Biochemist: The starting design is a 66-residue minibinder against a DUF2787 family protein from Vibrionaceae.

Target sequence: MTPQLLHPPHLNIAPELSSVLTRQLHRADHITTKLAISFNHQDYFHTRLGPHPTEIQLERKPKDNLWHLCLIASFAYEDPTSSNLDVELLFDSIKKQFYQPDIGYCEIEQPKVQLLFQAWQSAFISLLNNHQFDEINLTIIKYHIDTTDHALCIKP

Starting binder: SKRPGATLKAVAIIYRMFGPNLPEEVKRLLEQVLNMDDDDLDVDEDKDPDIPDEEIIEFLERRGFI

The two are predicted to dock like this:
């Protein structure tokens, strides 16, 4: 089954970003129903310089090839002495919200939020095109295992 | 409700995320945001920005970020 990204109605995903996400989705096995794609520049975690870590989460119905965008988040060290990353920006496609800790929650459909997303996306695509992320990981968040298959494994 | 300074904060964050060599197209989009005639961003007063949603906390913990 060839994975496809459903175009979200509240975020205008550029074809180049959709293509990057679709290529990563081919790496998922057939039972994965939700995953995170992480884009990292490893030196950022040591030097706090360079591209900030980004996560994109996607989900699908069991045994379906149509994936839905859940959220896009970037992270940063906000405190020079803290070892913890914080959410820097979050676009939540499911809840239709933009979140930033120093701003709060805004409806994603606001014209200013839409332009902020376009600016973020254009900058992110530039980083991708210039190979600024040296690590792209998939993390499985959810699986679906058919209970009929599970019962057959128990019987013998 | 409108939150004074929210737009400027969001623009500044994008500048910080990508450093001083932001592409010109991105700079133009950010200037367009700053030059819009509307009042500042409309923020949901019912949600506390200091208390992230459970899903935010969960994926930060999963990634080892907190």

How does it sit?

Structural biologist: All the structures and binding effects here come from computation, not measurement. The binder's first two helices lie against a helical stretch of the target that includes Lys112, Leu115, Leu116, Ala119 and Ala123. A long binder loop follows the target strand around Tyr105. Helix 3 rests on target Phe75, Val87 and Leu90, with binder Arg62 and Arg63 forming salt bridges to target Glu55.

Biochemist: With that as the incumbent, what does Arg62Tyr do?

Structural biologist: It is predicted to be neutral. In helix 3, tyrosine gives up the salt bridge to target Glu55, stays against target Ile141 and adds Thr139. The new packing may offset the lost charge pair.

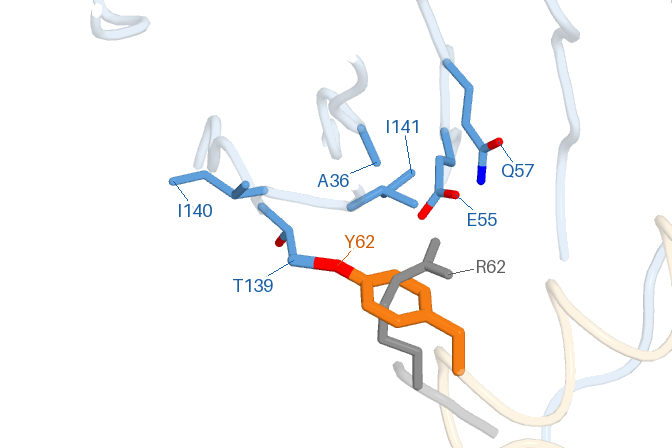
Arg62Tyr is shown with the old side chain in gray, the new one in orange and target residues, including Glu55, Thr139 and Ile141, in blue. Throughout, dashed lines are the polar contacts of just the one model drawn; a bond that most other predictions lack is treated as absent in the text.

Biochemist: What about Val26Ser, in helix 2?

Structural biologist: Predicted affinity increases, and this becomes the incumbent. Valine lies against target Ala119, Ser122 and Ala123. Serine still touches Ala119 and forms hydrogen bonds to the backbone of both alanines. Their small side chains probably leave the target backbone within reach of a short hydroxyl group.

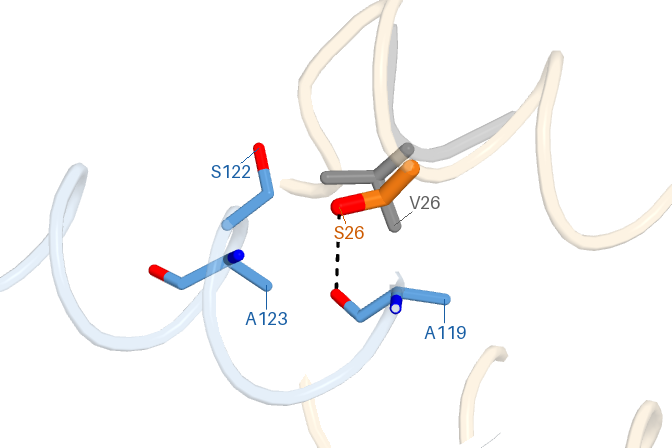
Val26Ser is shown beside target Ala119, Ser122 and Ala123.

Biochemist: And Gln32Trp, further along that helix?

Structural biologist: Predicted affinity holds about level, so Gln32 stays. Both side chains rest on target Leu115, and the much larger ring finds no additional partner.

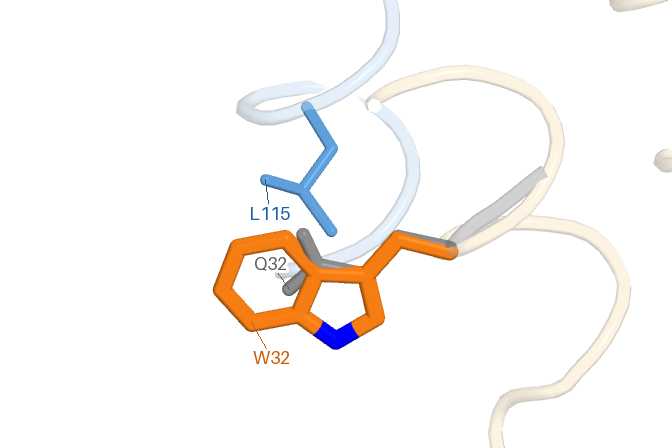
Gln32Trp is shown with target Leu115.

Biochemist: How does Glu55Lys in the binder's helix 3 fare?

Structural biologist: The charge reversal is predicted to be neutral and is not kept. Glutamate sits near the like charge of target Asp92, whereas lysine only grazes target Ile94. Removing a repulsion might seem helpful, but no salt bridge takes its place.

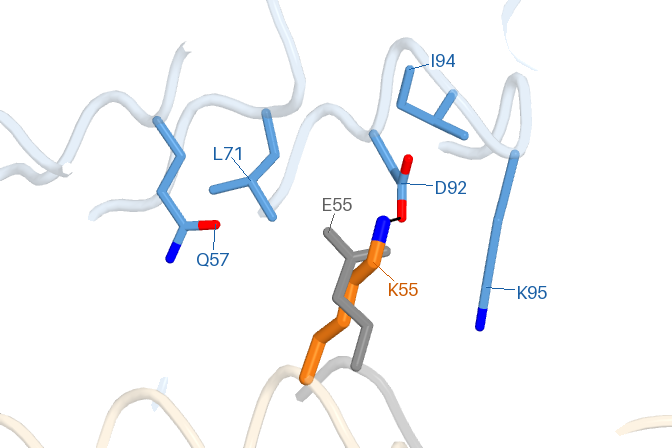
Binder Glu55Lys is shown near target Asp92, Ile94 and Lys95.

Biochemist: What happens with Arg16Asn, in helix 1?

Structural biologist: It is predicted to be tolerated, with no gain to carry forward. Arg16 pairs with target Glu78 in the incumbent, while asparagine has no consistent partner. In the starting model the arginine pairs with target Glu88 instead, so this may be a shifting salt bridge of little value.

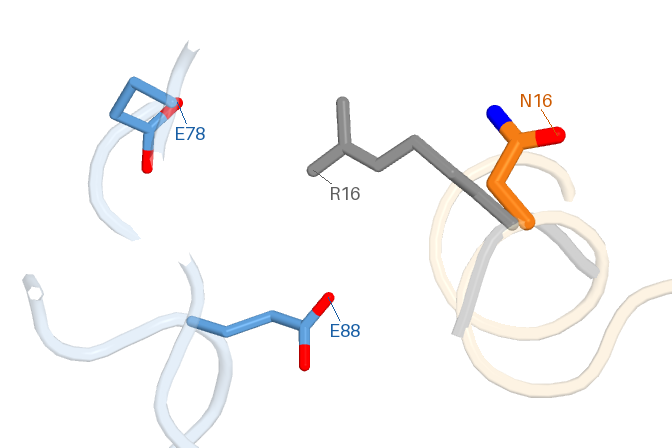
Arg16Asn is shown with target Glu78 and Glu88.

Biochemist: And next door, Met17Gln?

Structural biologist: Predicted affinity is essentially unchanged, and the incumbent stands. Methionine contacts target Glu88 and Leu89. Glutamine lies against target His52 and Glu88 and hydrogen-bonds to Trp120, so this partly polar site seems to accept either chemistry.

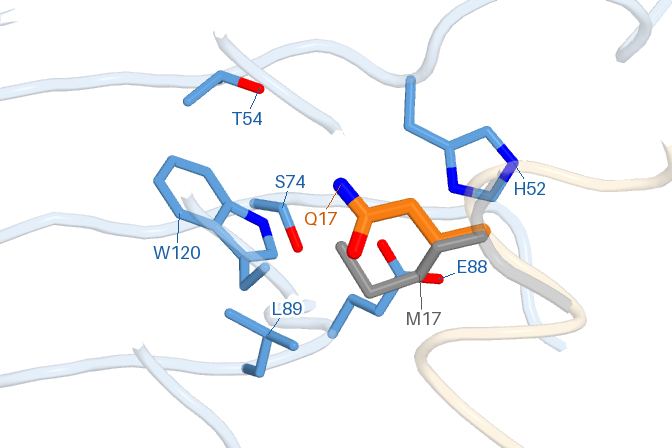
Met17Gln is shown among target His52, Glu88, Leu89 and Trp120.

Biochemist: The next step combines Arg16Lys with Phe59Tyr. What follows?

Structural biologist: The pair is predicted to be neutral, and neither is retained. Lysine keeps the positive charge but loses the bridge to target Glu78. In helix 3, Phe59 sits against target Glu55 and Phe75, whereas tyrosine only brushes those two and Gln57. The looser contacts carry no evident net cost.

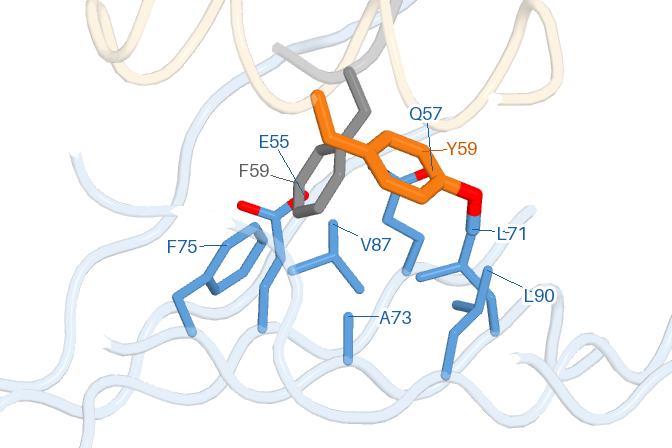
Phe59Tyr is shown with target Glu55, Gln57, Leu71 and Phe75.

Biochemist: What does Ser26Leu do?

Structural biologist: Predicted affinity decreases sharply, so serine stays. Leucine touches target Ala119 and Ala123, but its side chain cannot hydrogen-bond to their backbone. Binder Met17 also loses target Glu88 and Leu89, and binder Phe18 loses target Trp120, although other helix 1 contacts appear. With serine ahead of both valine and leucine, the position seems to favor something small and polar.

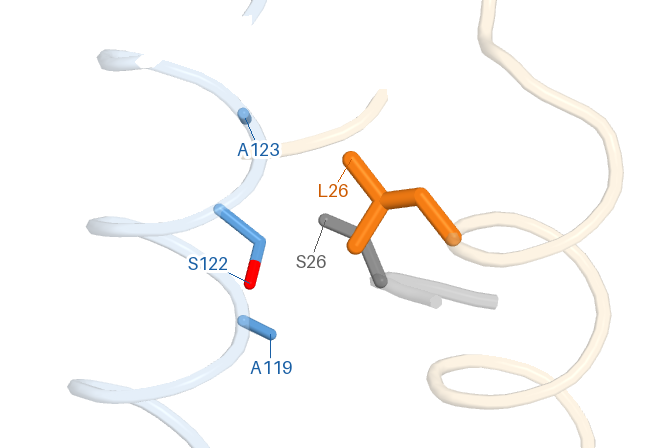
Ser26Leu is shown beside target Ala119, Ser122 and Ala123.

Biochemist: How about Arg16His together with Leu29Ala?

Structural biologist: Together they are predicted to be tolerated, without displacing the incumbent. Histidine loses the bridge to target Glu78. In helix 2, alanine touches target Gln118 and Ala119 just as leucine does, suggesting that the extra bulk contributes little.

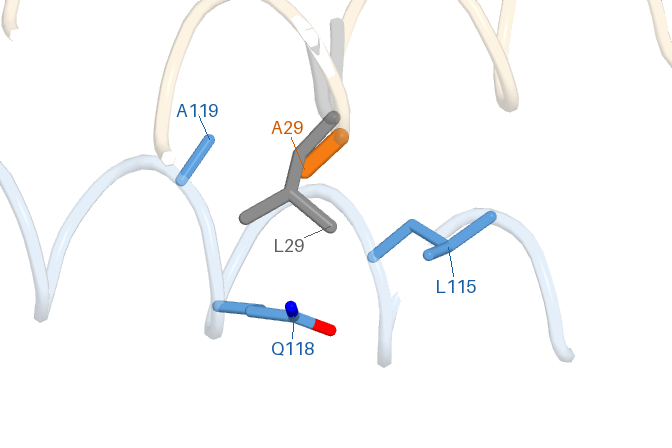
Leu29Ala is shown with target Leu115, Gln118 and Ala119.

Biochemist: And Arg16Gln with Leu41Tyr?

Structural biologist: This step is predicted to be strongly damaging and is dropped. Glutamine gives up the bridge to target Glu78. In the long loop, Leu41 rests on target Lys112, while tyrosine also reaches target Ile103, Cys106 and Val113, and binder Gln32 loses target Leu115. Since other replacements of Arg16 are tolerated, crowding by the ring is a plausible cause, but neither change is tested alone. More contacts need not mean a better fit.

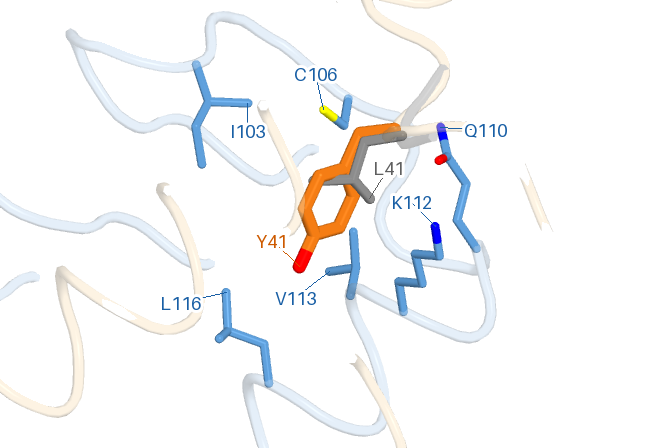
Leu41Tyr is shown among target Ile103, Cys106, Lys112 and Val113.

Biochemist: What comes of Lys9Glu, in helix 1?

Structural biologist: Predicted affinity hardly moves, and Lys9 remains. Glutamate loses the hydrogen bond to the backbone of target Asp102 but still leans on target Ile103. That bond appears dispensable.

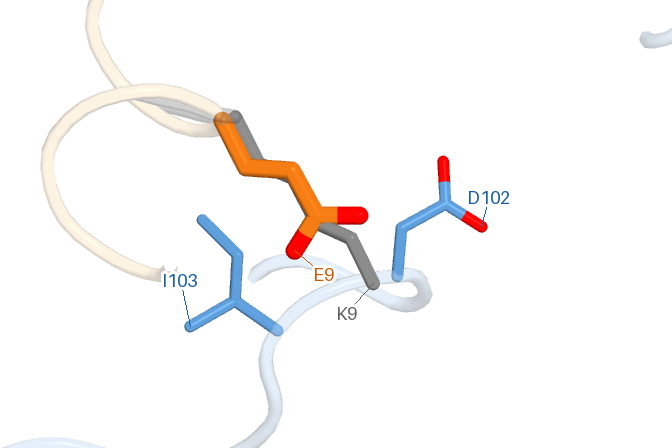
Lys9Glu is shown with target Asp102 and Ile103.

Biochemist: And Ile14Gly, in the same helix?

Structural biologist: That change is predicted to be deleterious, so isoleucine is kept. It packs against target Leu116, whereas glycine makes no lasting contact. Glycine removes hydrophobic surface and tends to destabilize helices, and either effect could contribute.

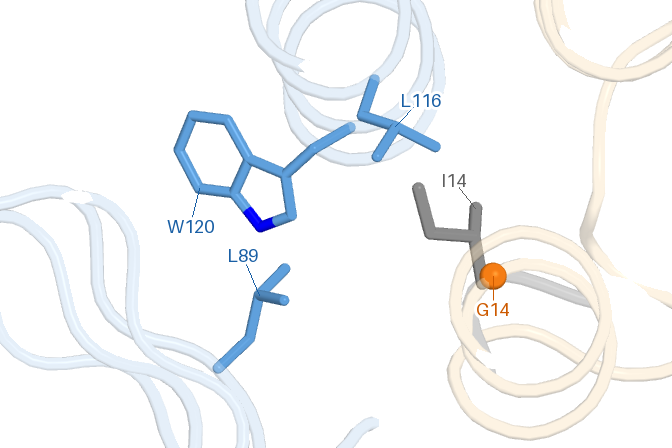
Ile14Gly is shown near target Leu89, Leu116 and Trp120.

Biochemist: What about Val33Ile and Leu34Met, both in helix 2?

Structural biologist: They are predicted to be neutral as a pair, leaving the incumbent in place. Isoleucine meets target Lys112, Leu115 and Leu116, as valine does. Neither leucine nor methionine at binder position 34 steadily engages the target.

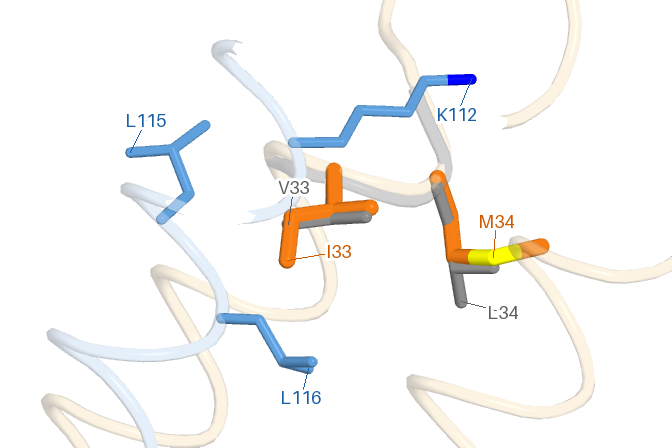
Val33Ile and Leu34Met are shown with target Lys112, Leu115 and Leu116.

Biochemist: How does Met17Gln fare alongside Phe59Ile?

Structural biologist: Predicted affinity increases greatly, and both changes enter the incumbent. Gln17 exchanges target Leu89 for His52 while keeping Glu88. Ile59 exchanges target Glu55 for Leu71 while keeping Phe75. Binder Ala6 also regains target Ile103, and binder Ile13 regains target Glu88 and Leu89. Because Met17Gln alone is neutral, the gain points to Ile59, either by itself or in cooperation with Gln17. A compact, branched side chain may suit this hydrophobic patch of sheet better than the ring of phenylalanine or tyrosine.

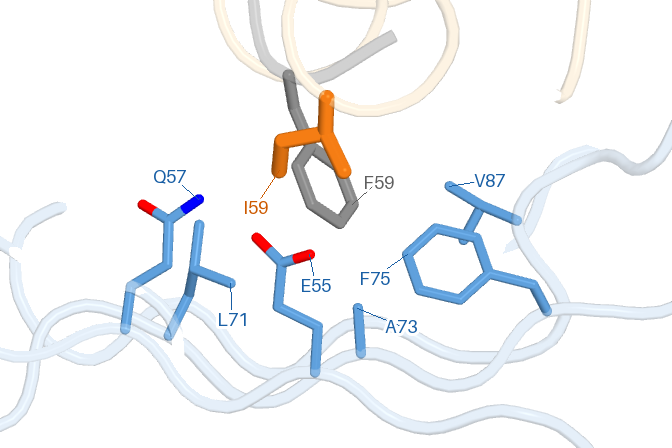
Phe59Ile is shown with target Glu55, Leu71 and Phe75.

Biochemist: What does Glu25Arg do in helix 2?

Structural biologist: It leaves predicted affinity about the same and is not adopted. Glutamate just skims target Ser122, and arginine skims both that residue and Gln118. Neither charge finds a firm partner.

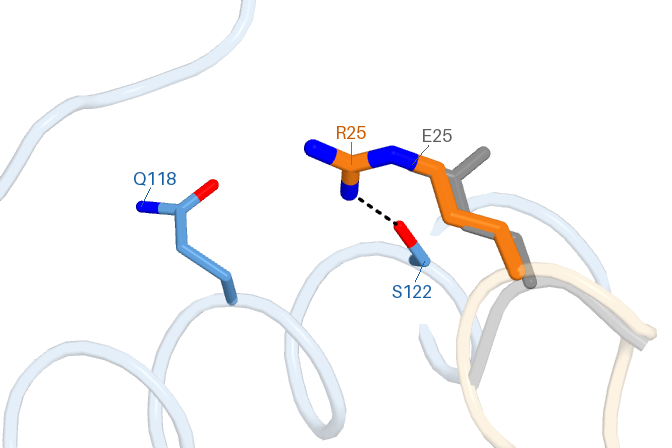
Glu25Arg is shown near target Gln118 and Ser122.

Biochemist: And Ile66Val, at the binder's C-terminus?

Structural biologist: The shorter side chain is predicted to be tolerated but no better, so Ile66 stays. Isoleucine rests on target Asn84, while valine makes only glancing contact with target Asn84 and Leu85. Close packing at this tip probably matters little.

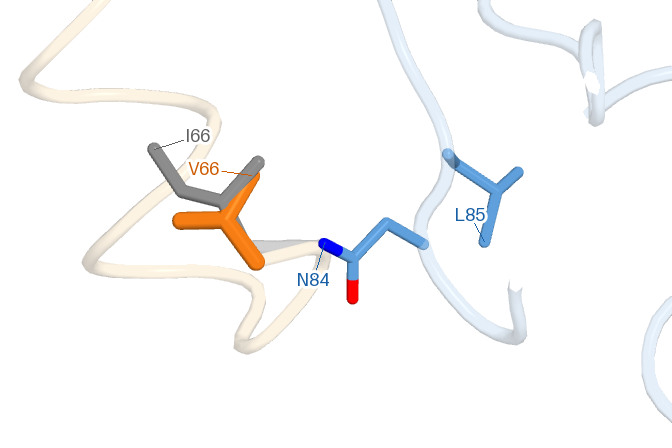
Ile66Val is shown with target Asn84 and Leu85.

Biochemist: Which design ranks highest overall?

Structural biologist: The one carrying Met17Gln, Val26Ser and Phe59Ile. Its predicted affinity is far above that of the start, and its interface is modelled with confidence.

Final binder: SKRPGATLKAVAIIYRQFGPNLPEESKRLLEQVLNMDDDDLDVDEDKDPDIPDEEIIEILERRGFI

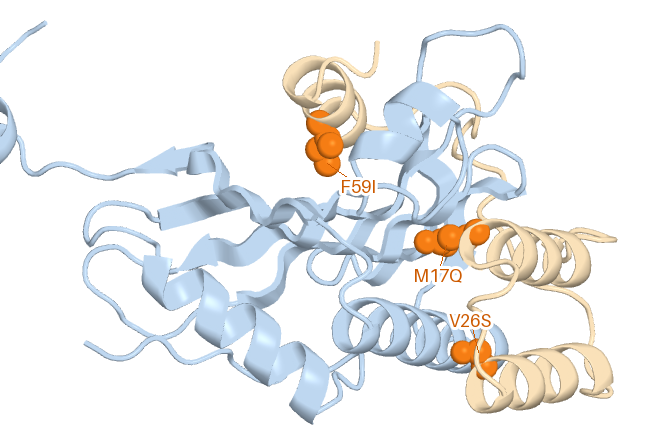
The final complex is shown with the target in pale blue, the binder in pale orange and the side chains that differ from the start as orange spheres.

Biochemist: So what does this target want from a binder?

Structural biologist: The predictions favor a small hydrogen-bond donor, serine, at binder position 26, facing the backbone of target Ala119 and Ala123. They favor hydrophobic bulk at binder position 14, against target Leu116. They also favor the branched aliphatic Ile59 over target Leu71 and Phe75, in company with Gln17 beside target His52 and Glu88. The modelled interface further rests on the binder's aromatic Phe18 against the target helix and on loop hydrogen bonds from binder Asp44 and Asp53 to target Tyr105, though no step tests these.

The predictions argue against leucine at binder position 26, glycine at 14, and Tyr41 combined with Gln16. Reversing the charge at binder positions 9, 25 or 55 brings no predicted benefit, and neither does placing a large aromatic residue at 32 or 62.